# Side-chain substitutions in a minibinder against SarZ

This site on SarZ, an HTH-type transcriptional regulator from Bacillota, is largely polar: histidines, hydroxyls, amides and charges of both signs spread across helices and a loop. A binder has to cover these groups while making up for the water it displaces.

Target sequence: MTIEKAITHINENWTDIYHHLHYVHQENISHQAIRILQRIEKKSKTKIGDLAAYLQVSHNTASEHIKRLIAKELVSKQRSPKDERQVLVVLTEKGTNILHRHTRLDTEKLKKLLESMEVSEVKAIEKAFSLLSEEAKNVFNS

Starting minibinder, 83 residues: GPLREARRIVQEENKETFYEIYDLRLTAGDVDDRIHMLEADDGAEDKEGKLAFLRALYKKINDRIAELQALEKEYTDWLKENQ

Backbone model:
Amino acid sequence: MTIEKAITHINENWTDIYHHLHYVHQENISHQAIRILQRIEKKSKTKIGDLAAYLQVSHNTASEHIKRLIAKELVSKQRSPKDERQVLVVLTEKGTNILHRHTRLDTEKLKKLLESMEVSEVKAIEKAFSLLSEEAKNVFNS
Amino acid sequence: GPLREARRIVQEENKETFYEIYDLRLTAGDVDDRIHMLEADDGAEDKEGKLAFLRALYKKINDRIAELQALEKEYTDWLKENQ
Repeated sequence: MTIEKAITHINENWTDIYHHLHYVHQENISHQAIRILQRIEKKSKTKIGDLAAYLQVSHNTASEHIKRLIAKELVSKQRSPKDERQVLVVLTEKGTNILHRHTRLDTEKLKKLLESMEVSEVKAIEKAFSLLSEEAKNVFNS
Repeated sequence: GPLREARRIVQEENKETFYEIYDLRLTAGDVDDRIHMLEADDGAEDKEGKLAFLRALYKKINDRIAELQALEKEYTDWLKENQ
């Protein structure tokens, strides 16, 4: 078996896995919206200015994006516990759900599939994904 | 055999259809964002012409998504009927 065959099989298998195990997508969402939601999830205490810098846009442009996300109930504003003058942007439950629908496999579908398999098969899959994940972090985290 | 090969082809087409819908939903979202940003821009040059174009594009993308969803259903139904 060549590395080229392994690359092909891994990619084909992944696209099959995602196709069958994805969450149902029911709404249109922009690339920018996904980037904003991901950034907020990864960083505690996110302010509009932080998002403007991250997106490389003006504060007004970032504010308009946030207003749209609030209107869609994907984010909300809350005051900083340490400084009431600071307004933070946080994910709502709906915002978290939509983000996870784009970044994760459907937990219920995955559970149903894994429960239909032998324990040794489930362990082999878990081990294979863990190995690839750890190697990717080792090689590409500088 | 022939049924297995036909099923393989339909499964691959169904997968490709899913990913095309996925990409189109992101594109539709991008167009919708641009429409709303332009609506909020009181100084935009040729605002109504640009909005008309973007709204027509948004409709065209969503019409294409609907076509692909119908095709996706046809593939799924065929696969259920041809076990």

All structures and outcomes here are computed by a structural model, plausible but untested by experiment. Each mutant is built on, and compared with, the template, meaning the best design so far. Substitutions are always in the binder.

## Ile65 to Val

Ile65, on the binder's second helix, grazes target Asn28. With valine, predicted binding is essentially unchanged, and the template stays. Val65 makes no steady contact; binder Tyr58 loses its hydrogen bond to target Asn28, while binder Arg25 gains one to the target's Gln26 backbone, perhaps compensating.

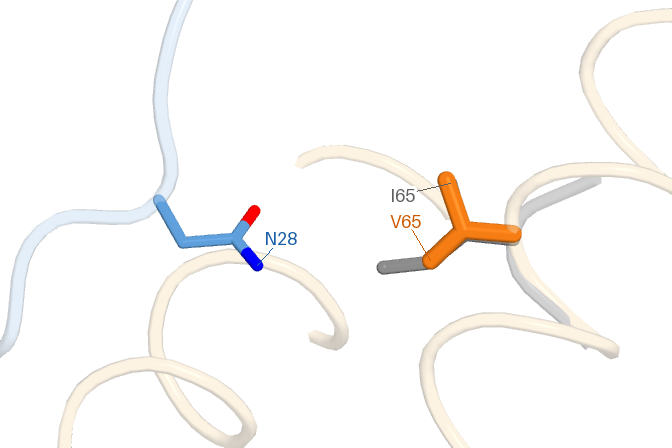
Ile65 to Val near target Asn28, with the old side chain gray, the new one orange and target residues blue. These views use one predicted model apiece and draw its polar contacts as dashes; the text counts only contacts that most of the models share.

## Asp32 to Glu

Asp32, on the first helix, forms a salt bridge with target Arg68. Lengthening it leaves predicted affinity about level. Glu32 packs against Arg68 and pairs with both it and target Lys72, but binder Tyr58 loses its bond to target Asn28, possibly offsetting the gain.

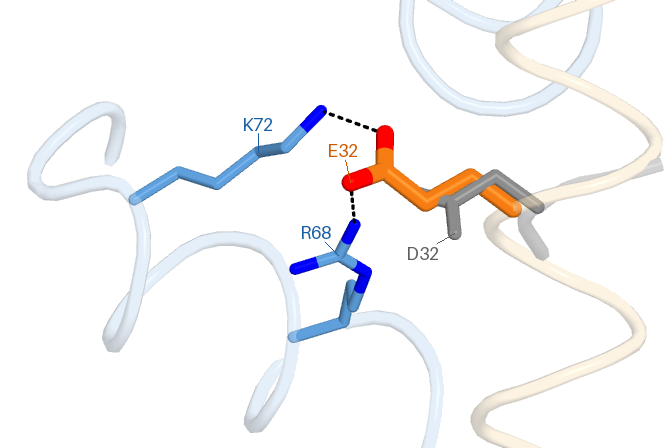
Asp32 to Glu beside target Arg68 and Lys72.

## Asp30 to Tyr, Ala40 to Lys, Ile65 to Tyr

Asp30 rests against target Ser30 and His31, hydrogen-bonding to the histidine's backbone and side chain. Ala40 and Ile65 only brush target Glu64 and Asn28, respectively. Together the substitutions are predicted to destabilize the complex greatly. No reliable pose emerges; losing the aspartate's bonds is one possible cause.

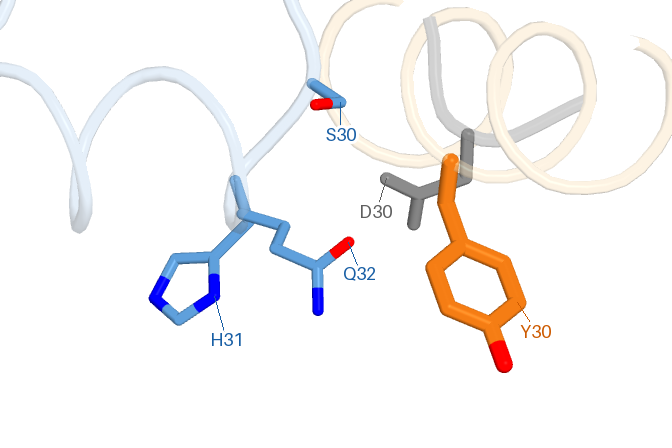
Asp30 to Tyr with target Ser30, His31 and Gln32.

## Tyr22 to Trp

Tyr22, on the first helix, lies against target Tyr18 and His25. The modelled interaction is about as strong with tryptophan. The indole keeps both partners and reaches target His102, so extra ring surface seems to buy little here.

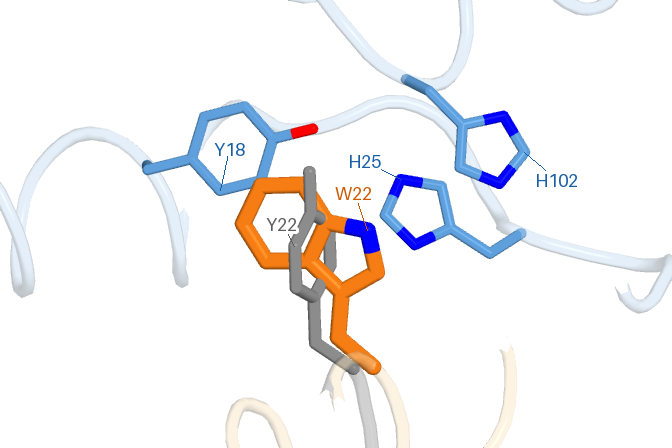
Tyr22 to Trp among target Tyr18, His25 and His102.

## Asn62 to Gly

Asn62 hydrogen-bonds from the second helix to target Asn28. Removing its side chain is computed to be roughly neutral. Gly62 has no lasting contact, suggesting that this bond is dispensable.

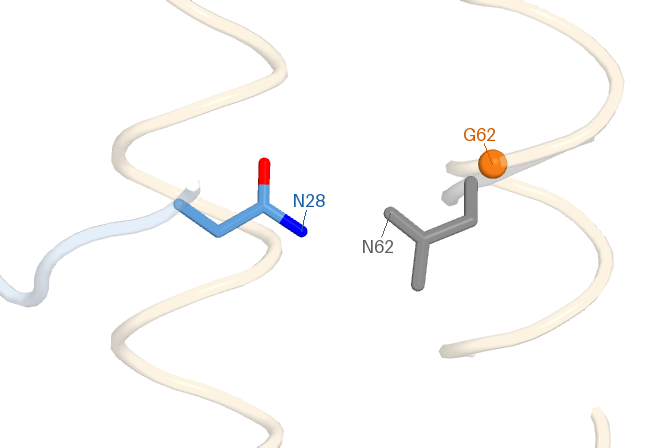
Asn62 to Gly near target Asn28.

## Arg25 to Ile, Leu26 to Ala, Asp30 to Asn

Midway along the first helix, Arg25 hydrogen-bonds to target Asn28, Leu26 covers target Ile29 and His31, and Asp30 bonds to that same histidine. Predicted affinity is far lower for this mutant. The model cannot place it confidently, and the loss of polar bonding cannot be separated from the loss of packing.

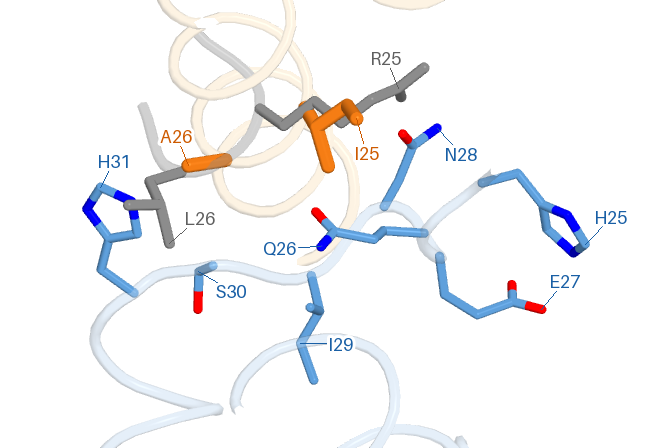
Arg25 to Ile and Leu26 to Ala along target His25 through His31.

## Phe18 to His

Phe18, on the first helix, nestles among target Tyr18, His19 and His22. Histidine sharply reduces predicted binding. With no trustworthy pose, the reason is an inference: this cluster of rings probably needs a larger, less polar partner than imidazole.

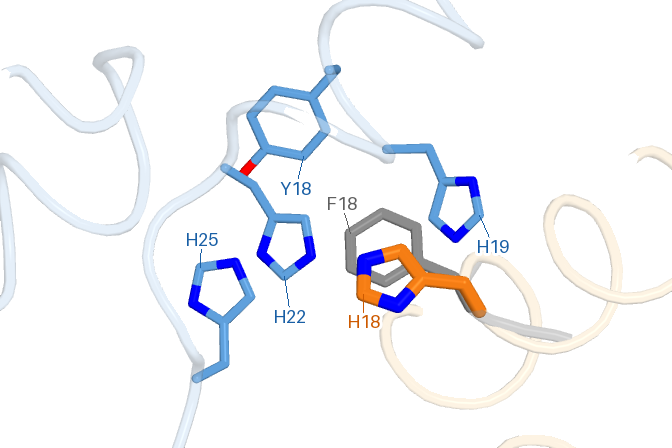
Phe18 to His, overlaid on the template's pose, with target Tyr18, His19, His22 and His25.

## Phe18 to Tyr, Asp33 to Arg, His36 to Asp

Phe18 occupies the target's ring cluster, Asp33 bonds to target Ser30 and pairs with target Arg68, and His36 leans on that arginine. The combination is computed to be highly unfavorable. Its placement is uncertain. Arg33 might repel target Arg68, though either companion substitution could contribute.

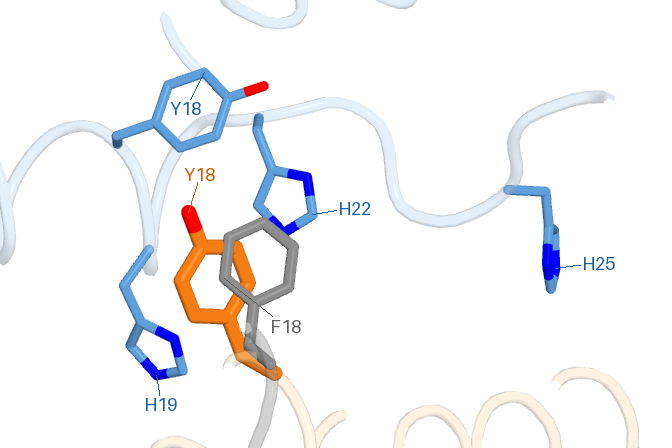
Phe18 to Tyr among target Tyr18, His19, His22 and His25.

## Tyr22 to Met, His36 to Phe, Met37 to Phe

Tyr22 touches target Tyr18 and His25; near the first helix's end, His36 meets target Arg68, and Met37 meets target Glu64 and His65. The modelled interaction gets stronger, and all three substitutions enter the template. Met22 keeps only the Tyr18 contact, while both phenylalanines retain their predecessors' partners. Their flat nonpolar faces may cover those side chains better, but no single substitution can be credited.

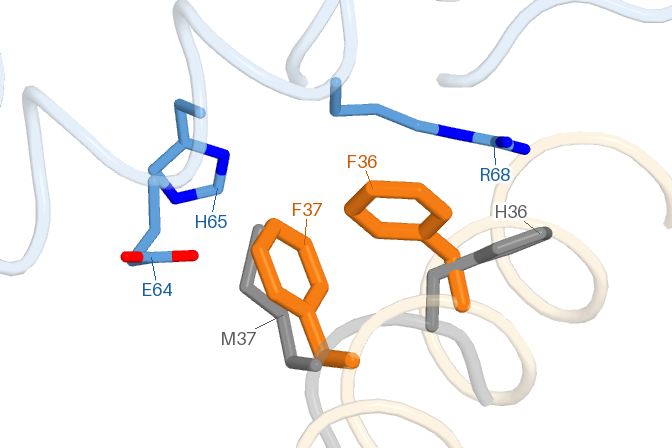
Met37 to Phe and His36 to Phe against target Glu64, His65 and Arg68.

## Asn14 to Gln, Lys15 to Leu, Asn62 to His

Asn14 and Lys15 touch target His19, and Lys15 also bonds to target Thr15 and pairs with target Asp16. Asn62 bonds to target Asn28. Predicted binding is reduced, so the template stands. Gln14 hydrogen-bonds to target His19, Leu15 lies against target Tyr18 and His19, and His62 disengages. Binder Tyr19 also lets go of target Thr15. The lost polar links may outweigh the new contacts.

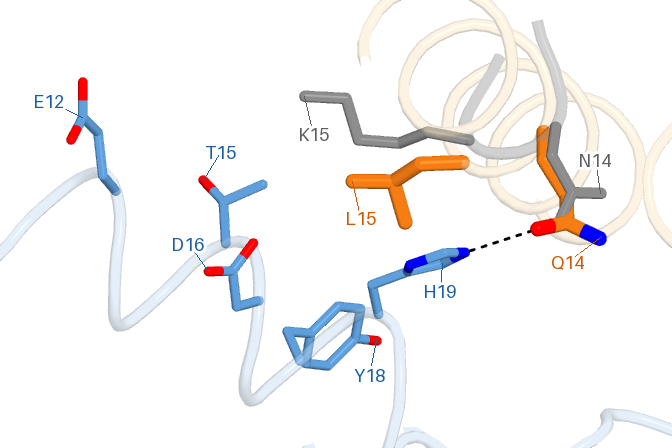
Lys15 to Leu and Asn14 to Gln near target Thr15, Asp16, Tyr18 and His19.

## Asp33 to Thr

Asp33 links target Ser30 and Arg68. Threonine is predicted to destabilize the complex severely. It touches and hydrogen-bonds to Arg68 but gives up the salt bridge and the serine bond, and binder Leu26 and Asp30 lose some packing. A short, neutral side chain apparently cannot span this gap.

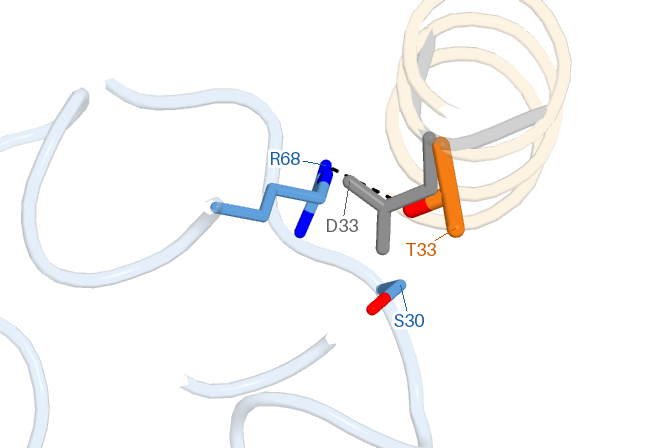
Asp33 to Thr with target Ser30 and Arg68.

## Asp33 to Glu

The same aspartate, bridging target Ser30 and Arg68, now grows by a methylene. Predicted affinity is higher, and Glu33 is carried forward. It preserves the hydrogen bond and salt bridge while packing against both partners, so extra reach with the same charge probably gives a closer fit.

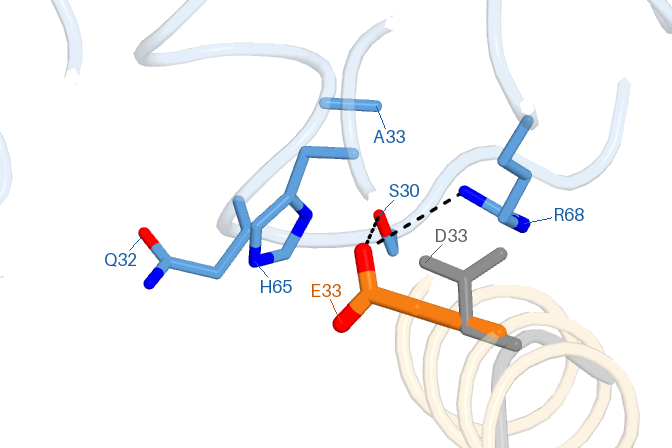
Asp33 to Glu amid target Ser30, Gln32, Ala33, His65 and Arg68.

## Phe18 to Leu, Ala28 to Leu, Phe36 to Tyr

Phe18 sits in the ring cluster, Ala28 touches target Asn28, and Phe36 covers target Lys67 and Arg68. The modelled interaction gets much weaker. Leu18 retains only target His19, Leu28 still touches Asn28, and Tyr36 trades Lys67 for a hydrogen bond to target Glu64. Binder Lys15 and Asn62 also lose hydrogen bonds. Diminished ring packing is a plausible cause, though not an isolated one.

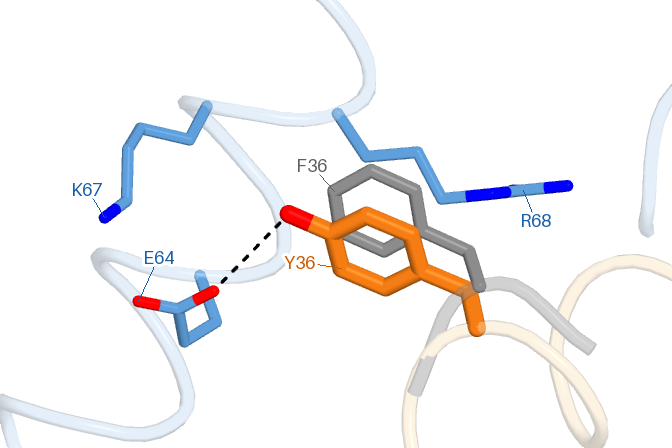
Phe36 to Tyr beside target Glu64, Lys67 and Arg68.

## Tyr19 to Ala, Ala28 to Ile, Asp30 to Leu

Tyr19 lies against target Thr15 and Tyr18, bonding to the threonine's backbone. Ala28 meets target Asn28, and Asp30 holds target His31. These substitutions greatly reduce predicted binding. No dependable pose remains, perhaps because nonpolar replacements remove hydrogen bonds at separate patches.

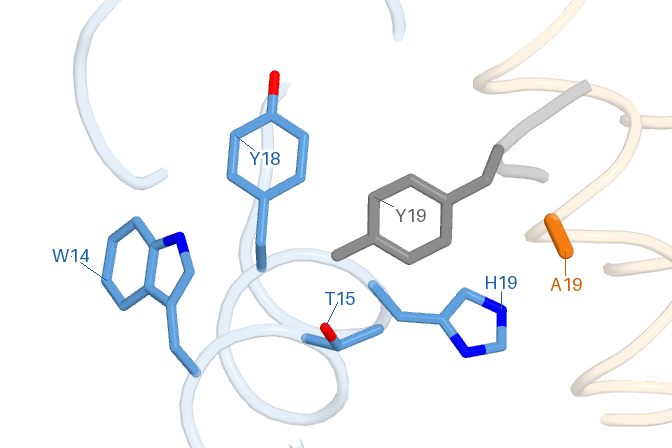
Tyr19 to Ala near target Trp14, Thr15, Tyr18 and His19.

## Arg25 to His

In this template, Arg25 lies along target Gln26, hydrogen-bonding to its backbone and to target Asn28. Histidine is predicted to stabilize the complex and joins the template. Binder His25 keeps the Asn28 bond, packs against target Gln26 and Glu27, and makes a backbone-to-backbone hydrogen bond with target Ile29. Binder Met22 also reaches target His22. The compact ring may let the helix settle closer to the loop.

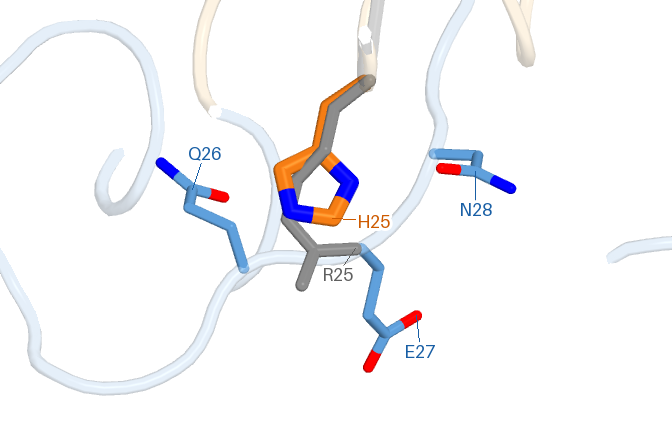
Arg25 to His against target Gln26, Glu27 and Asn28.

## Ala28 to Gln, Asp30 to Tyr, Phe37 to Lys

Ala28 contacts target Asn28, Asp30 engages target Ser30 and His31, and Phe37 covers target Glu64 and His65. This mutant is computed to be strongly unfavorable. Its binding geometry is unresolved, so contacts offer no explanation, although Asp30 is again among the residues replaced.

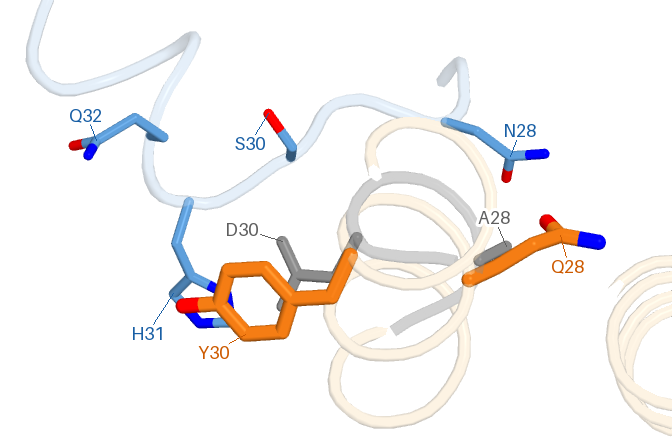
Asp30 to Tyr and Ala28 to Gln, overlaid on the template's pose, with target Asn28, Ser30, His31 and Gln32.

## Glu72 to Ser

Glu72, on the second helix, only skims target His19. Predicted binding is practically unchanged, and the template is kept. Ser72 has no persistent contact, consistent with a peripheral position, and binder Phe36 slips off target Lys67 at no evident cost.

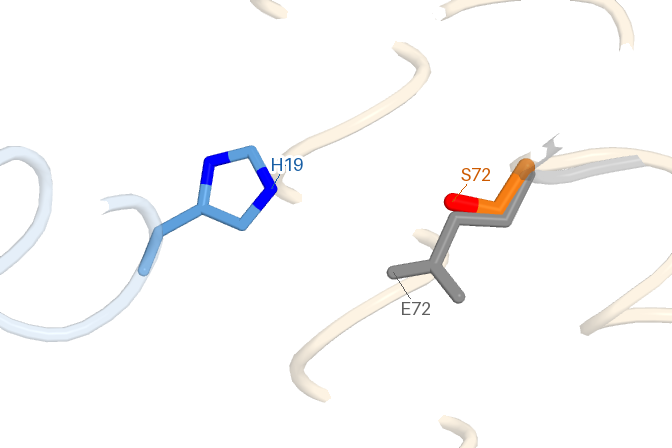
Glu72 to Ser near target His19.

## Final design

The best design carries Tyr22 to Met, Arg25 to His, Asp33 to Glu, His36 to Phe and Met37 to Phe. Its predicted binding is greatly improved over the start, and its interface is modelled with confidence.

Final sequence: GPLREARRIVQEENKETFYEIMDLHLTAGDVDERIFFLEADDGAEDKEGKLAFLRALYKKINDRIAELQALEKEYTDWLKENQ

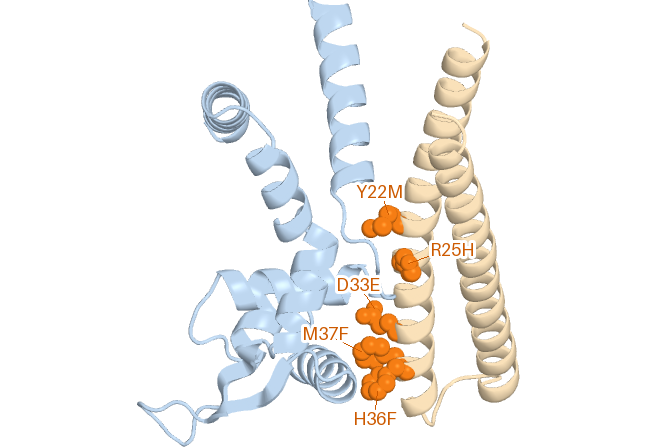
The final complex, with the target pale blue, the binder pale orange and side chains that differ from the start as orange spheres.

## What SarZ wants from a binder

The predictions favor an interface carried by the binder's first helix. At position 18 they favor phenylalanine against target Tyr18, His19 and His22. At 25, histidine suits the target's loop better than arginine. Position 33 needs an acid between target Ser30 and Arg68, preferably glutamate.

Other preferences rest on grouped substitutions and are less certain. Binder Met22, Phe36 and Phe37 are favored as a set. Every mutant replacing binder Asp30 fares far worse, suggesting that a small acid belongs beside target His31. The binder's hydrogen-bonding Lys15 and Tyr19, nonpolar Leu26 and small Ala28 also look worth keeping.

The clearest things to avoid are histidine at 18 and threonine at 33. Lengthening the acid at 32, or trimming second-helix positions 62, 65 and 72, makes little predicted difference.